A binder at this site has to cover a mostly helical surface where nonpolar side chains lie among acids, lysines and a histidine, and to do so without leaving those polar groups short of partners. The target is fructose-like phosphotransferase enzyme IIB component 1, from Bacillota, and the binder is an antibody Fv.

Target sequence: MSKKIVGICACPVGIAHTYMAADAIEAAAKKLGYKSKVETQGSTGIEEKLSAKDLEEADLVIIATAVKLQEEDRLNGFEDKTVRVTLKDAITKSKEIIEENI

Starting design: VH: EVQLVQSGAEVKKPGASVKVSCKASGYDFIWHKIHWVRQAPGQGLEWIGGISALIDLIVYRRKFQGRVTMTADTSTSTVYMELSSLRSEDTAVYYCARLVNNFGYDVWGQGTLVTVSS VL: DVQVTQSPSSLSASVGDRVTITCRSSQSALNTLGHQLLSWYLHKPGKAPQLLIYEASKLESGVPDRFSGSGSGTDFTLTISSLQPEDFATYYCMQVHGLTYTFGQGTKVEIK

All structures here are computer models, and every effect on binding is predicted by evaluating them, with nothing measured. Binder residues are marked HC for the heavy chain or LC for the light chain, and unmarked residues belong to the target. Numbering runs sequentially along each chain and follows no antibody scheme. Each variant is built on and compared with the incumbent, the best design up to that point.

The first variant is HC Trp31→Ser, in CDR-H1, where the tryptophan rests against target Val13. It comes out ahead in the prediction and becomes the incumbent. Serine still meets Val13, although HC Asn101 loses its hydrogen bonds to the backbone of Ile15 and Ala16. The large indole seems unnecessary here, but the contacts do not explain the gain.

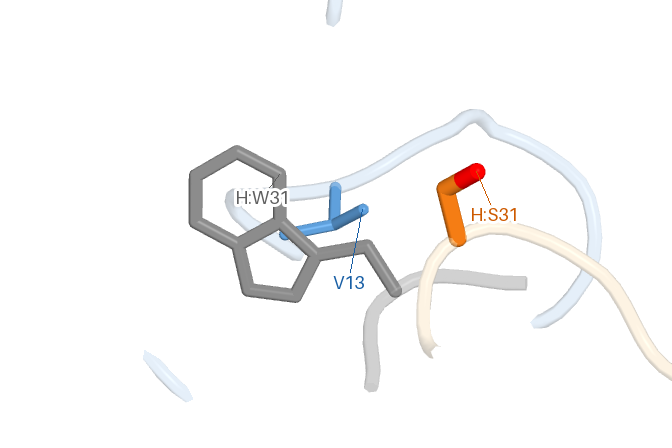
HC Trp31→Ser beside Val13, with the old side chain in gray, the new one in orange and the target residue in blue. Each close-up shows one of several predicted models, with close polar atoms joined by dashes; only those that persist from model to model count as bonds in the text.

LC Asn31→Ser changes a CDR-L1 residue that lies against target Asp23. The prediction puts this variant far behind. Serine hardly reaches Asp23, and LC His35 loses its contact with Tyr19. The longer asparagine probably both fills space at the helix and supports the neighboring part of the loop.

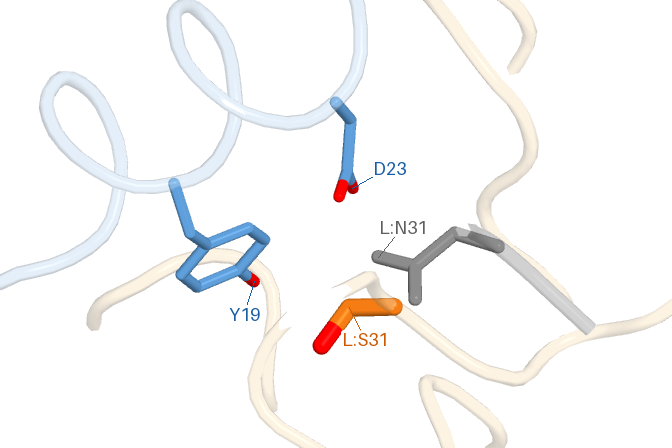
LC Asn31→Ser with target Tyr19 and Asp23.

HC Leu57→Ile and HC Phe103→His come together, replacing a CDR-H2 leucine that touches target Ile91 and a CDR-H3 phenylalanine that touches Tyr19. The pair comes out far behind in the prediction. The antibody cannot be placed reliably on the target, so there are no new contacts to read. Isoleucine branches closer to the backbone and histidine makes the ring more polar; either could be responsible.

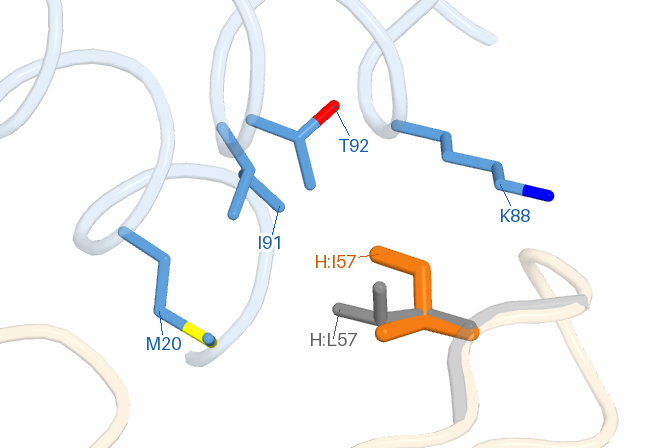
HC Leu57→Ile, laid onto the earlier design's pose, with target Met20, Lys88, Ile91 and Thr92.

In CDR-H1, HC Lys33→Met replaces a lysine lying against target His17. This variant comes out ahead in the prediction, and the substitution is carried forward. Methionine settles against Met20, HC Asn101 regains its hydrogen bonds to the Ile15 and Ala16 backbone, and HC Phe103 picks up Ala16. A flexible, uncharged chain likely suits this pocket because it avoids the cost of partly burying a charge.

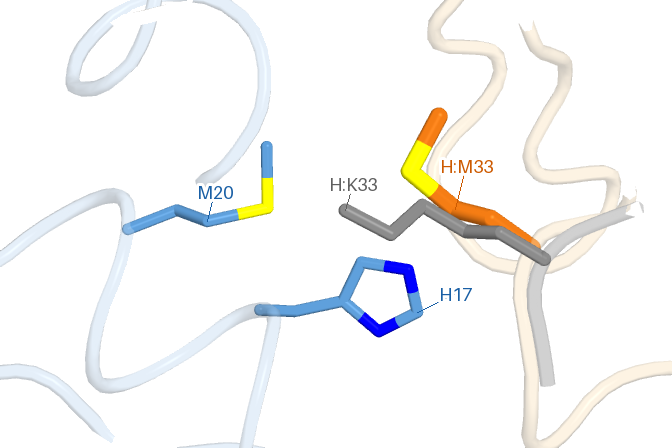
HC Lys33→Met with target His17 and Met20.

HC Asp56→Glu lengthens a CDR-H2 acid that holds target Lys88 through a salt bridge and a backbone hydrogen bond. The prediction has it about level with the incumbent, which stays. The backbone bond survives but the salt bridge goes, suggesting that this ion pair contributes little by itself.

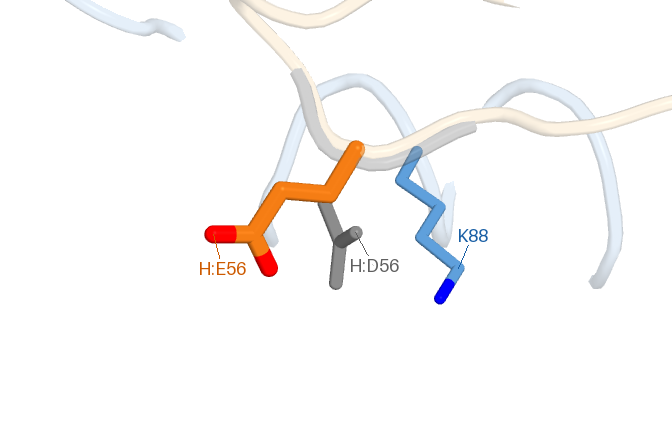
HC Asp56→Glu beside target Lys88.

Next door, HC Leu57→Gln puts an amide in place of the leucine on target Ile91. It falls far behind in the prediction. Glutamine only grazes Met20, Lys88, Ile91 and Thr92, while HC Met33 leaves Met20 and HC Asp56 loses its salt bridge. The leucine appears to be a hydrophobic anchor that also keeps its neighbors seated.

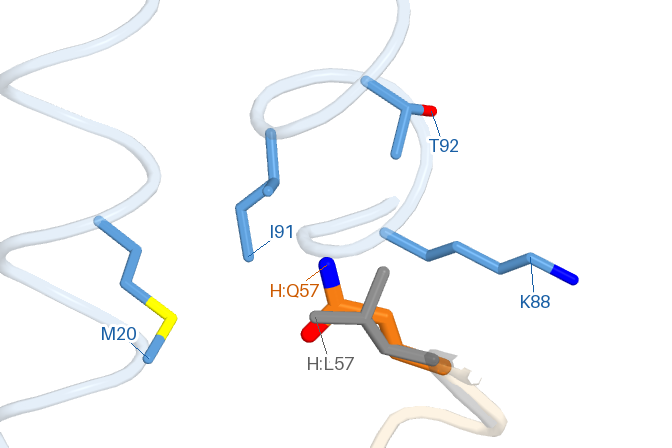
HC Leu57→Gln among target Met20, Lys88, Ile91 and Thr92.

Another variant combines LC Asn31→Ser with LC Gln36→Asp. The asparagine contacts target Asp23, whereas the glutamine has no lasting contact with the target. Together they come out behind in the prediction. Serine again scarcely meets Asp23, LC His35 again loses Tyr19, and the new aspartate finds no partner. The setback is smaller than with serine alone, but the incumbent has changed too, so the aspartate cannot be credited with softening it.

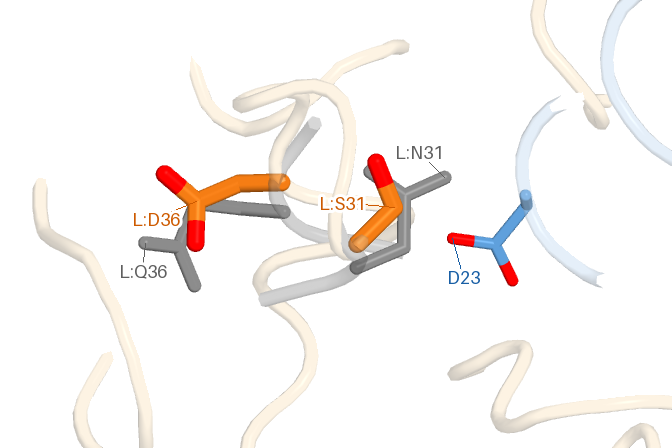
LC Asn31→Ser and LC Gln36→Asp with target Asp23.

HC Leu57→Glu brings a negative charge to the position that touches target Ile91. In the prediction it lands far behind, and the model finds no dependable binding arrangement. As with glutamine, a polar end group is probably a poor match for Ile91, and nearby Asp89 may add repulsion.

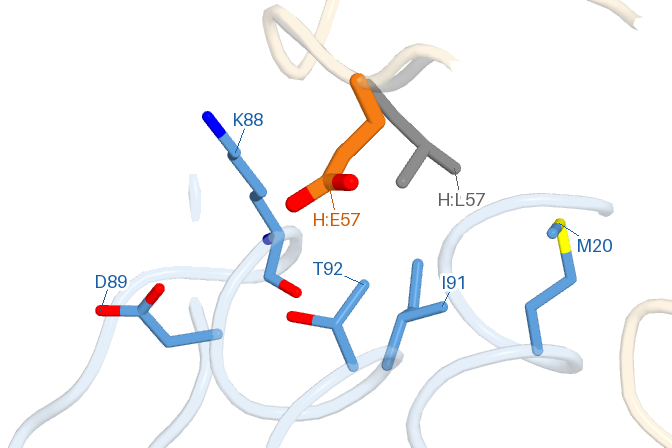
HC Leu57→Glu, laid onto the earlier design's pose, with target Met20, Lys88, Asp89, Ile91 and Thr92.

HC Ile30→Phe enlarges a CDR-H1 residue that makes no consistent contact with the target. The predicted result is roughly a tie, and isoleucine stays. The ring merely brushes Val13 and His17, so the position seems too peripheral for the extra surface to matter.

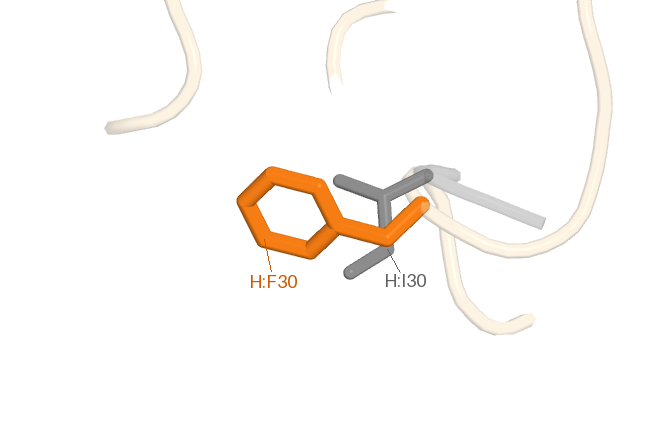
HC Ile30→Phe, with no target residue close enough to be drawn.

HC Val100→Ala is paired with LC His35→Met. The CDR-H3 valine only skims target Ala16, and the CDR-L1 histidine sits against Tyr19. The prediction places the pair ahead, and both substitutions enter the incumbent. Alanine remains at the edge of Ala16, methionine keeps the Tyr19 contact, and HC Asn101 loses its hydrogen bonds to the Ile15 and Ala16 backbone. Methionine may fit the aromatic ring better, or alanine may ease crowding in its loop, but neither effect is isolated.

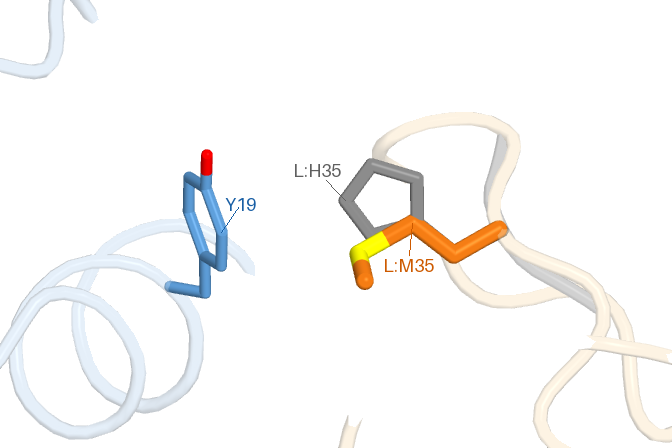
LC His35→Met beside target Tyr19.

The next variant joins HC Asp56→Glu, at the salt bridge to target Lys88, with LC Thr32→Arg. The threonine hydrogen-bonds to Asp23 through both backbone and side chain and leans on Glu26 and Ala27. This combination comes out far behind in the prediction. Of their polar links, both positions retain only the backbone bonds. Arginine lies along Asp23, Glu26 and Lys30, close to that lysine's positive charge; LC Asn31 and LC Leu33 lose Asp23, and HC Leu54 loses Val13. Bulk and repulsion plausibly unsettle CDR-L1, though the glutamate may contribute.

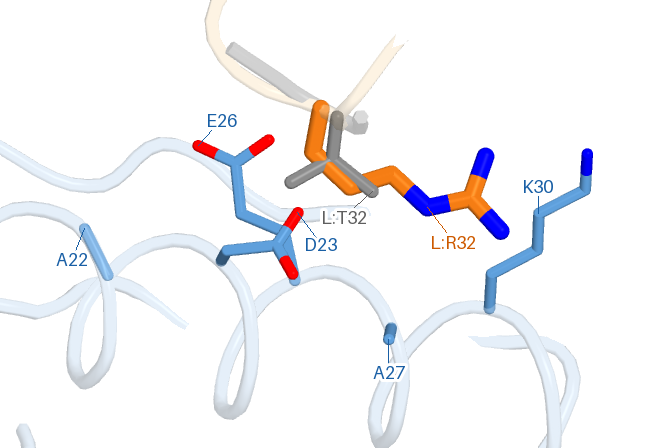
LC Thr32→Arg with target Ala22, Asp23, Glu26, Ala27 and Lys30.

LC Thr32→Ser removes just a methyl group from the threonine bonded to target Asp23. It runs about even in the prediction and is not adopted. Serine preserves the backbone and side-chain hydrogen bonds and touches Asp23 and Glu26, though no longer Ala27. The hydroxyl therefore looks more important than the methyl.

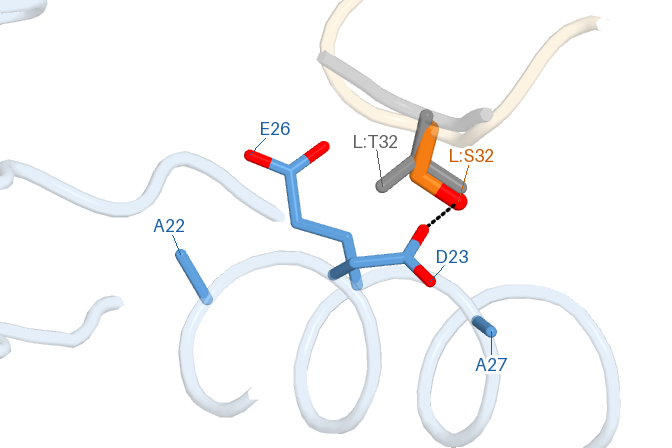
LC Thr32→Ser with target Ala22, Asp23, Glu26 and Ala27.

HC Asp28→Thr then accompanies LC Thr32→Ser, changing a CDR-H1 aspartate at the fringe of target Val13 along with the threonine on Asp23. The prediction shows essentially no change, so the incumbent stands. Serine bonds to Asp23 as before, and HC Thr28 makes no sustained contact. The charge at this outlying position appears dispensable.

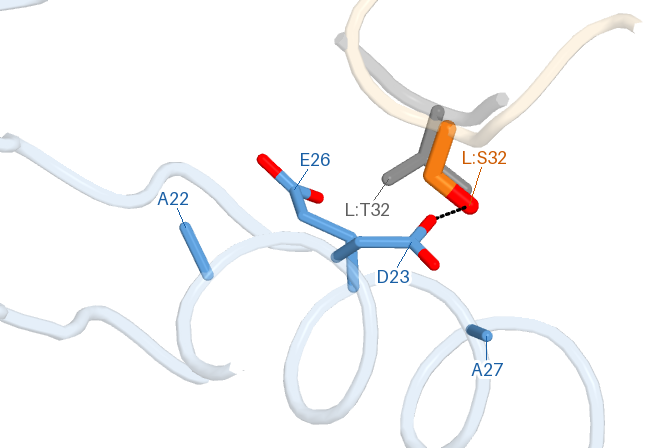
The LC Thr32→Ser substitution near target Asp23, Glu26 and Ala27.

Taken alone, LC Thr32→Arg replaces the threonine that meets target Asp23, Glu26 and Ala27. It comes out behind in the prediction. Arginine keeps the backbone bond and still touches Glu26 and Ala27, but it gives up the side-chain bond and runs up against Lys30. LC Asn31 and LC Leu33 again lose Asp23. The nearby acids apparently cannot make up for a lost hydroxyl and a like charge. The larger deficit alongside HC Asp56→Glu hints that the Lys88 salt bridge matters more once CDR-L1 is disturbed.

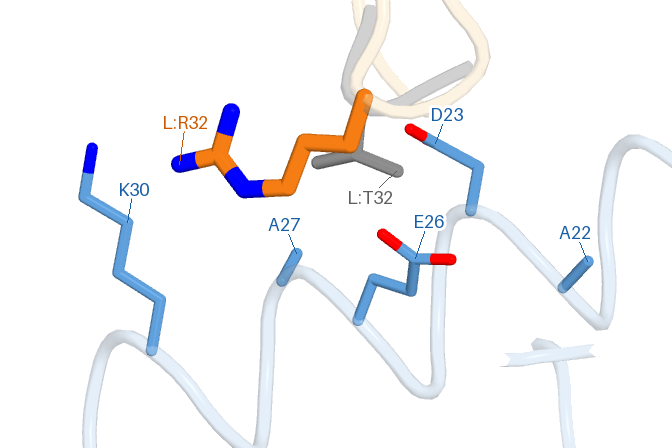
LC Thr32→Arg alongside target Asp23, Glu26, Ala27 and Lys30.

HC Met33→Ala and HC Ile55→Gln alter the methionine on target Met20 and the CDR-H2 isoleucine on His17 and Leu87. The prediction leaves this variant far behind. Alanine loses Met20 and only grazes His17, while glutamine keeps the isoleucine's partners. Elsewhere, HC Ser52 loses its hydrogen bond to His17, HC Leu54 leaves Val13 and LC Leu99 leaves Ile91. Removing nonpolar bulk probably loosens the whole region, but the share of each substitution is unknown.

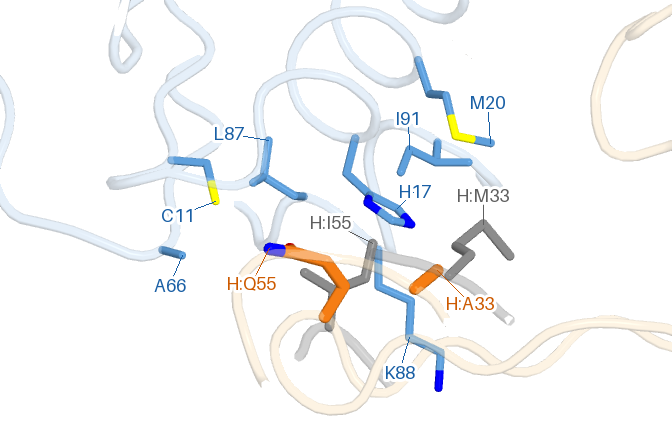
HC Met33→Ala and HC Ile55→Gln among target residues including His17, Met20, Leu87 and Ile91.

In CDR-H3, HC Asn101→Asp turns the amide beside target Ile15 into an acid. The two designs finish about level in the prediction, and asparagine is retained. Aspartate keeps the Ile15 contact, though HC Leu54 loses Val13. Its nearly identical shape may be all that this position requires.

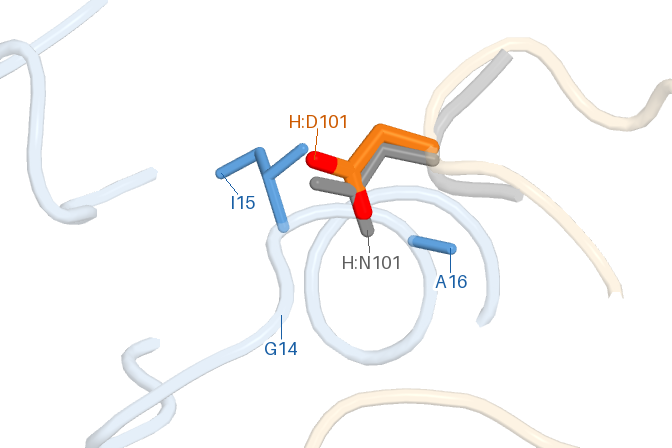
HC Asn101→Asp with target Gly14, Ile15 and Ala16.

LC Leu33→Tyr comes with LC Tyr101→Leu. The leucine nestles among target Tyr19, Ala22 and Asp23, and the CDR-L3 tyrosine just reaches Met20. This pair comes out behind in the prediction. LC Tyr33 keeps Tyr19 and Ala22, trades Asp23 for Thr40 and Glu48, and hydrogen-bonds to the Val38 backbone, while LC Leu101 has no stable contact. HC Met33 gains His17 and LC Thr32 loses Ala27. The added contacts may be outweighed by a poorer fit along the helix or by the loss of the CDR-L3 ring.

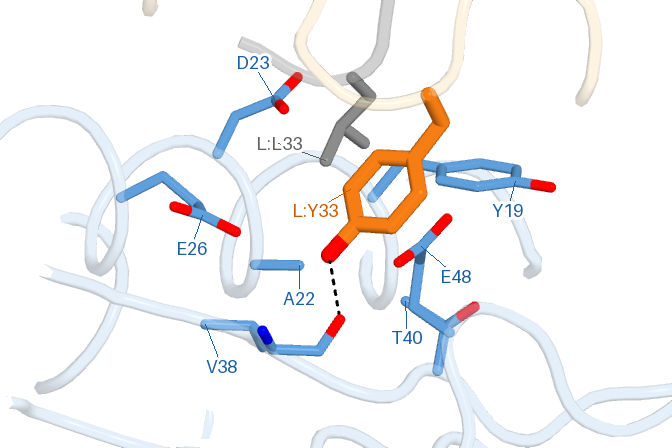
LC Leu33→Tyr with target residues including Tyr19, Ala22, Asp23, Val38, Thr40 and Glu48.

HC Phe103→Arg and LC Leu99→Ile replace the ring spanning target Ala16, Tyr19 and Met20 and the CDR-L3 leucine on Ile91. They drop far behind in the prediction. Arginine holds no persistent contact, and isoleucine only skims Met20 and Ile91. HC Asn101 gains Ala16, but HC Leu54 loses Val13. A charged chain is likely a poor substitute for a ring on this nonpolar patch, although the altered branching in CDR-L3 may also be costly.

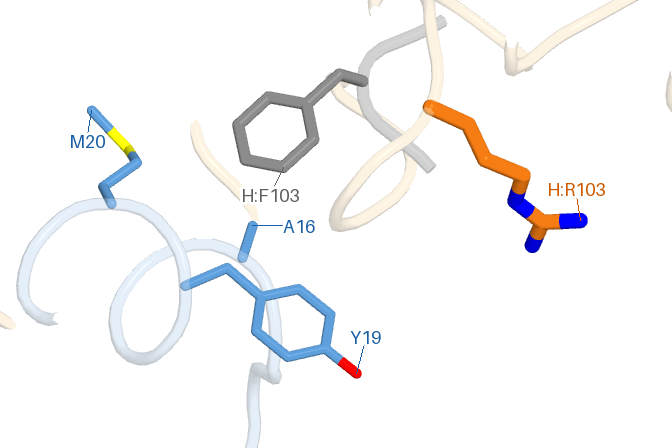
HC Phe103→Arg with target Ala16, Tyr19 and Met20.

The best design overall carries HC Trp31→Ser, HC Lys33→Met, HC Val100→Ala and LC His35→Met. It comes out far ahead of the starting design in the prediction, and its interface is modelled with confidence.

Final design: VH: EVQLVQSGAEVKKPGASVKVSCKASGYDFISHMIHWVRQAPGQGLEWIGGISALIDLIVYRRKFQGRVTMTADTSTSTVYMELSSLRSEDTAVYYCARLANNFGYDVWGQGTLVTVSS VL: DVQVTQSPSSLSASVGDRVTITCRSSQSALNTLGMQLLSWYLHKPGKAPQLLIYEASKLESGVPDRFSGSGSGTDFTLTISSLQPEDFATYYCMQVHGLTYTFGQGTKVEIK

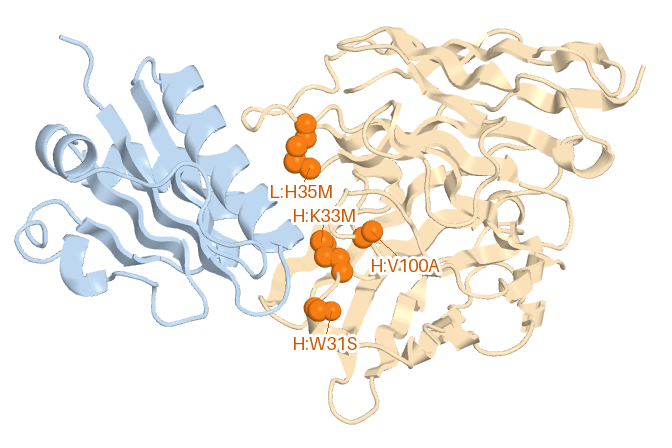
The whole final complex, with the target in pale blue, the binder in pale orange and the side chains that differ from the start as orange spheres.

The predictions favor nonpolar cover over target Ala16, Tyr19, Met20, Leu87 and Ile91. The clearest evidence is for HC Leu57 against Ile91 and HC Met33 against Met20. HC Ile55, HC Phe103, LC Leu33, LC Met35 and LC Leu99 complete that surface, though these positions are varied only in pairs. Around it, the favored designs place HC Ser52 in a hydrogen bond with His17, LC Asn31 against Asp23, and a small hydroxyl side chain, threonine or serine, at LC position 32 to bond with that same acid. Beside Val13, serine is preferred to tryptophan at HC position 31.

HC positions 28, 30 and 101 tolerate the substitutions tried, as does HC position 56 when changed alone. The predictions argue against a polar or charged side chain at HC position 57, a shorter one at LC position 31, and arginine at LC position 32 near target Lys30. With less certainty, they also discourage giving up the phenyl ring at HC position 103 or the nonpolar bulk at HC positions 33 and 55.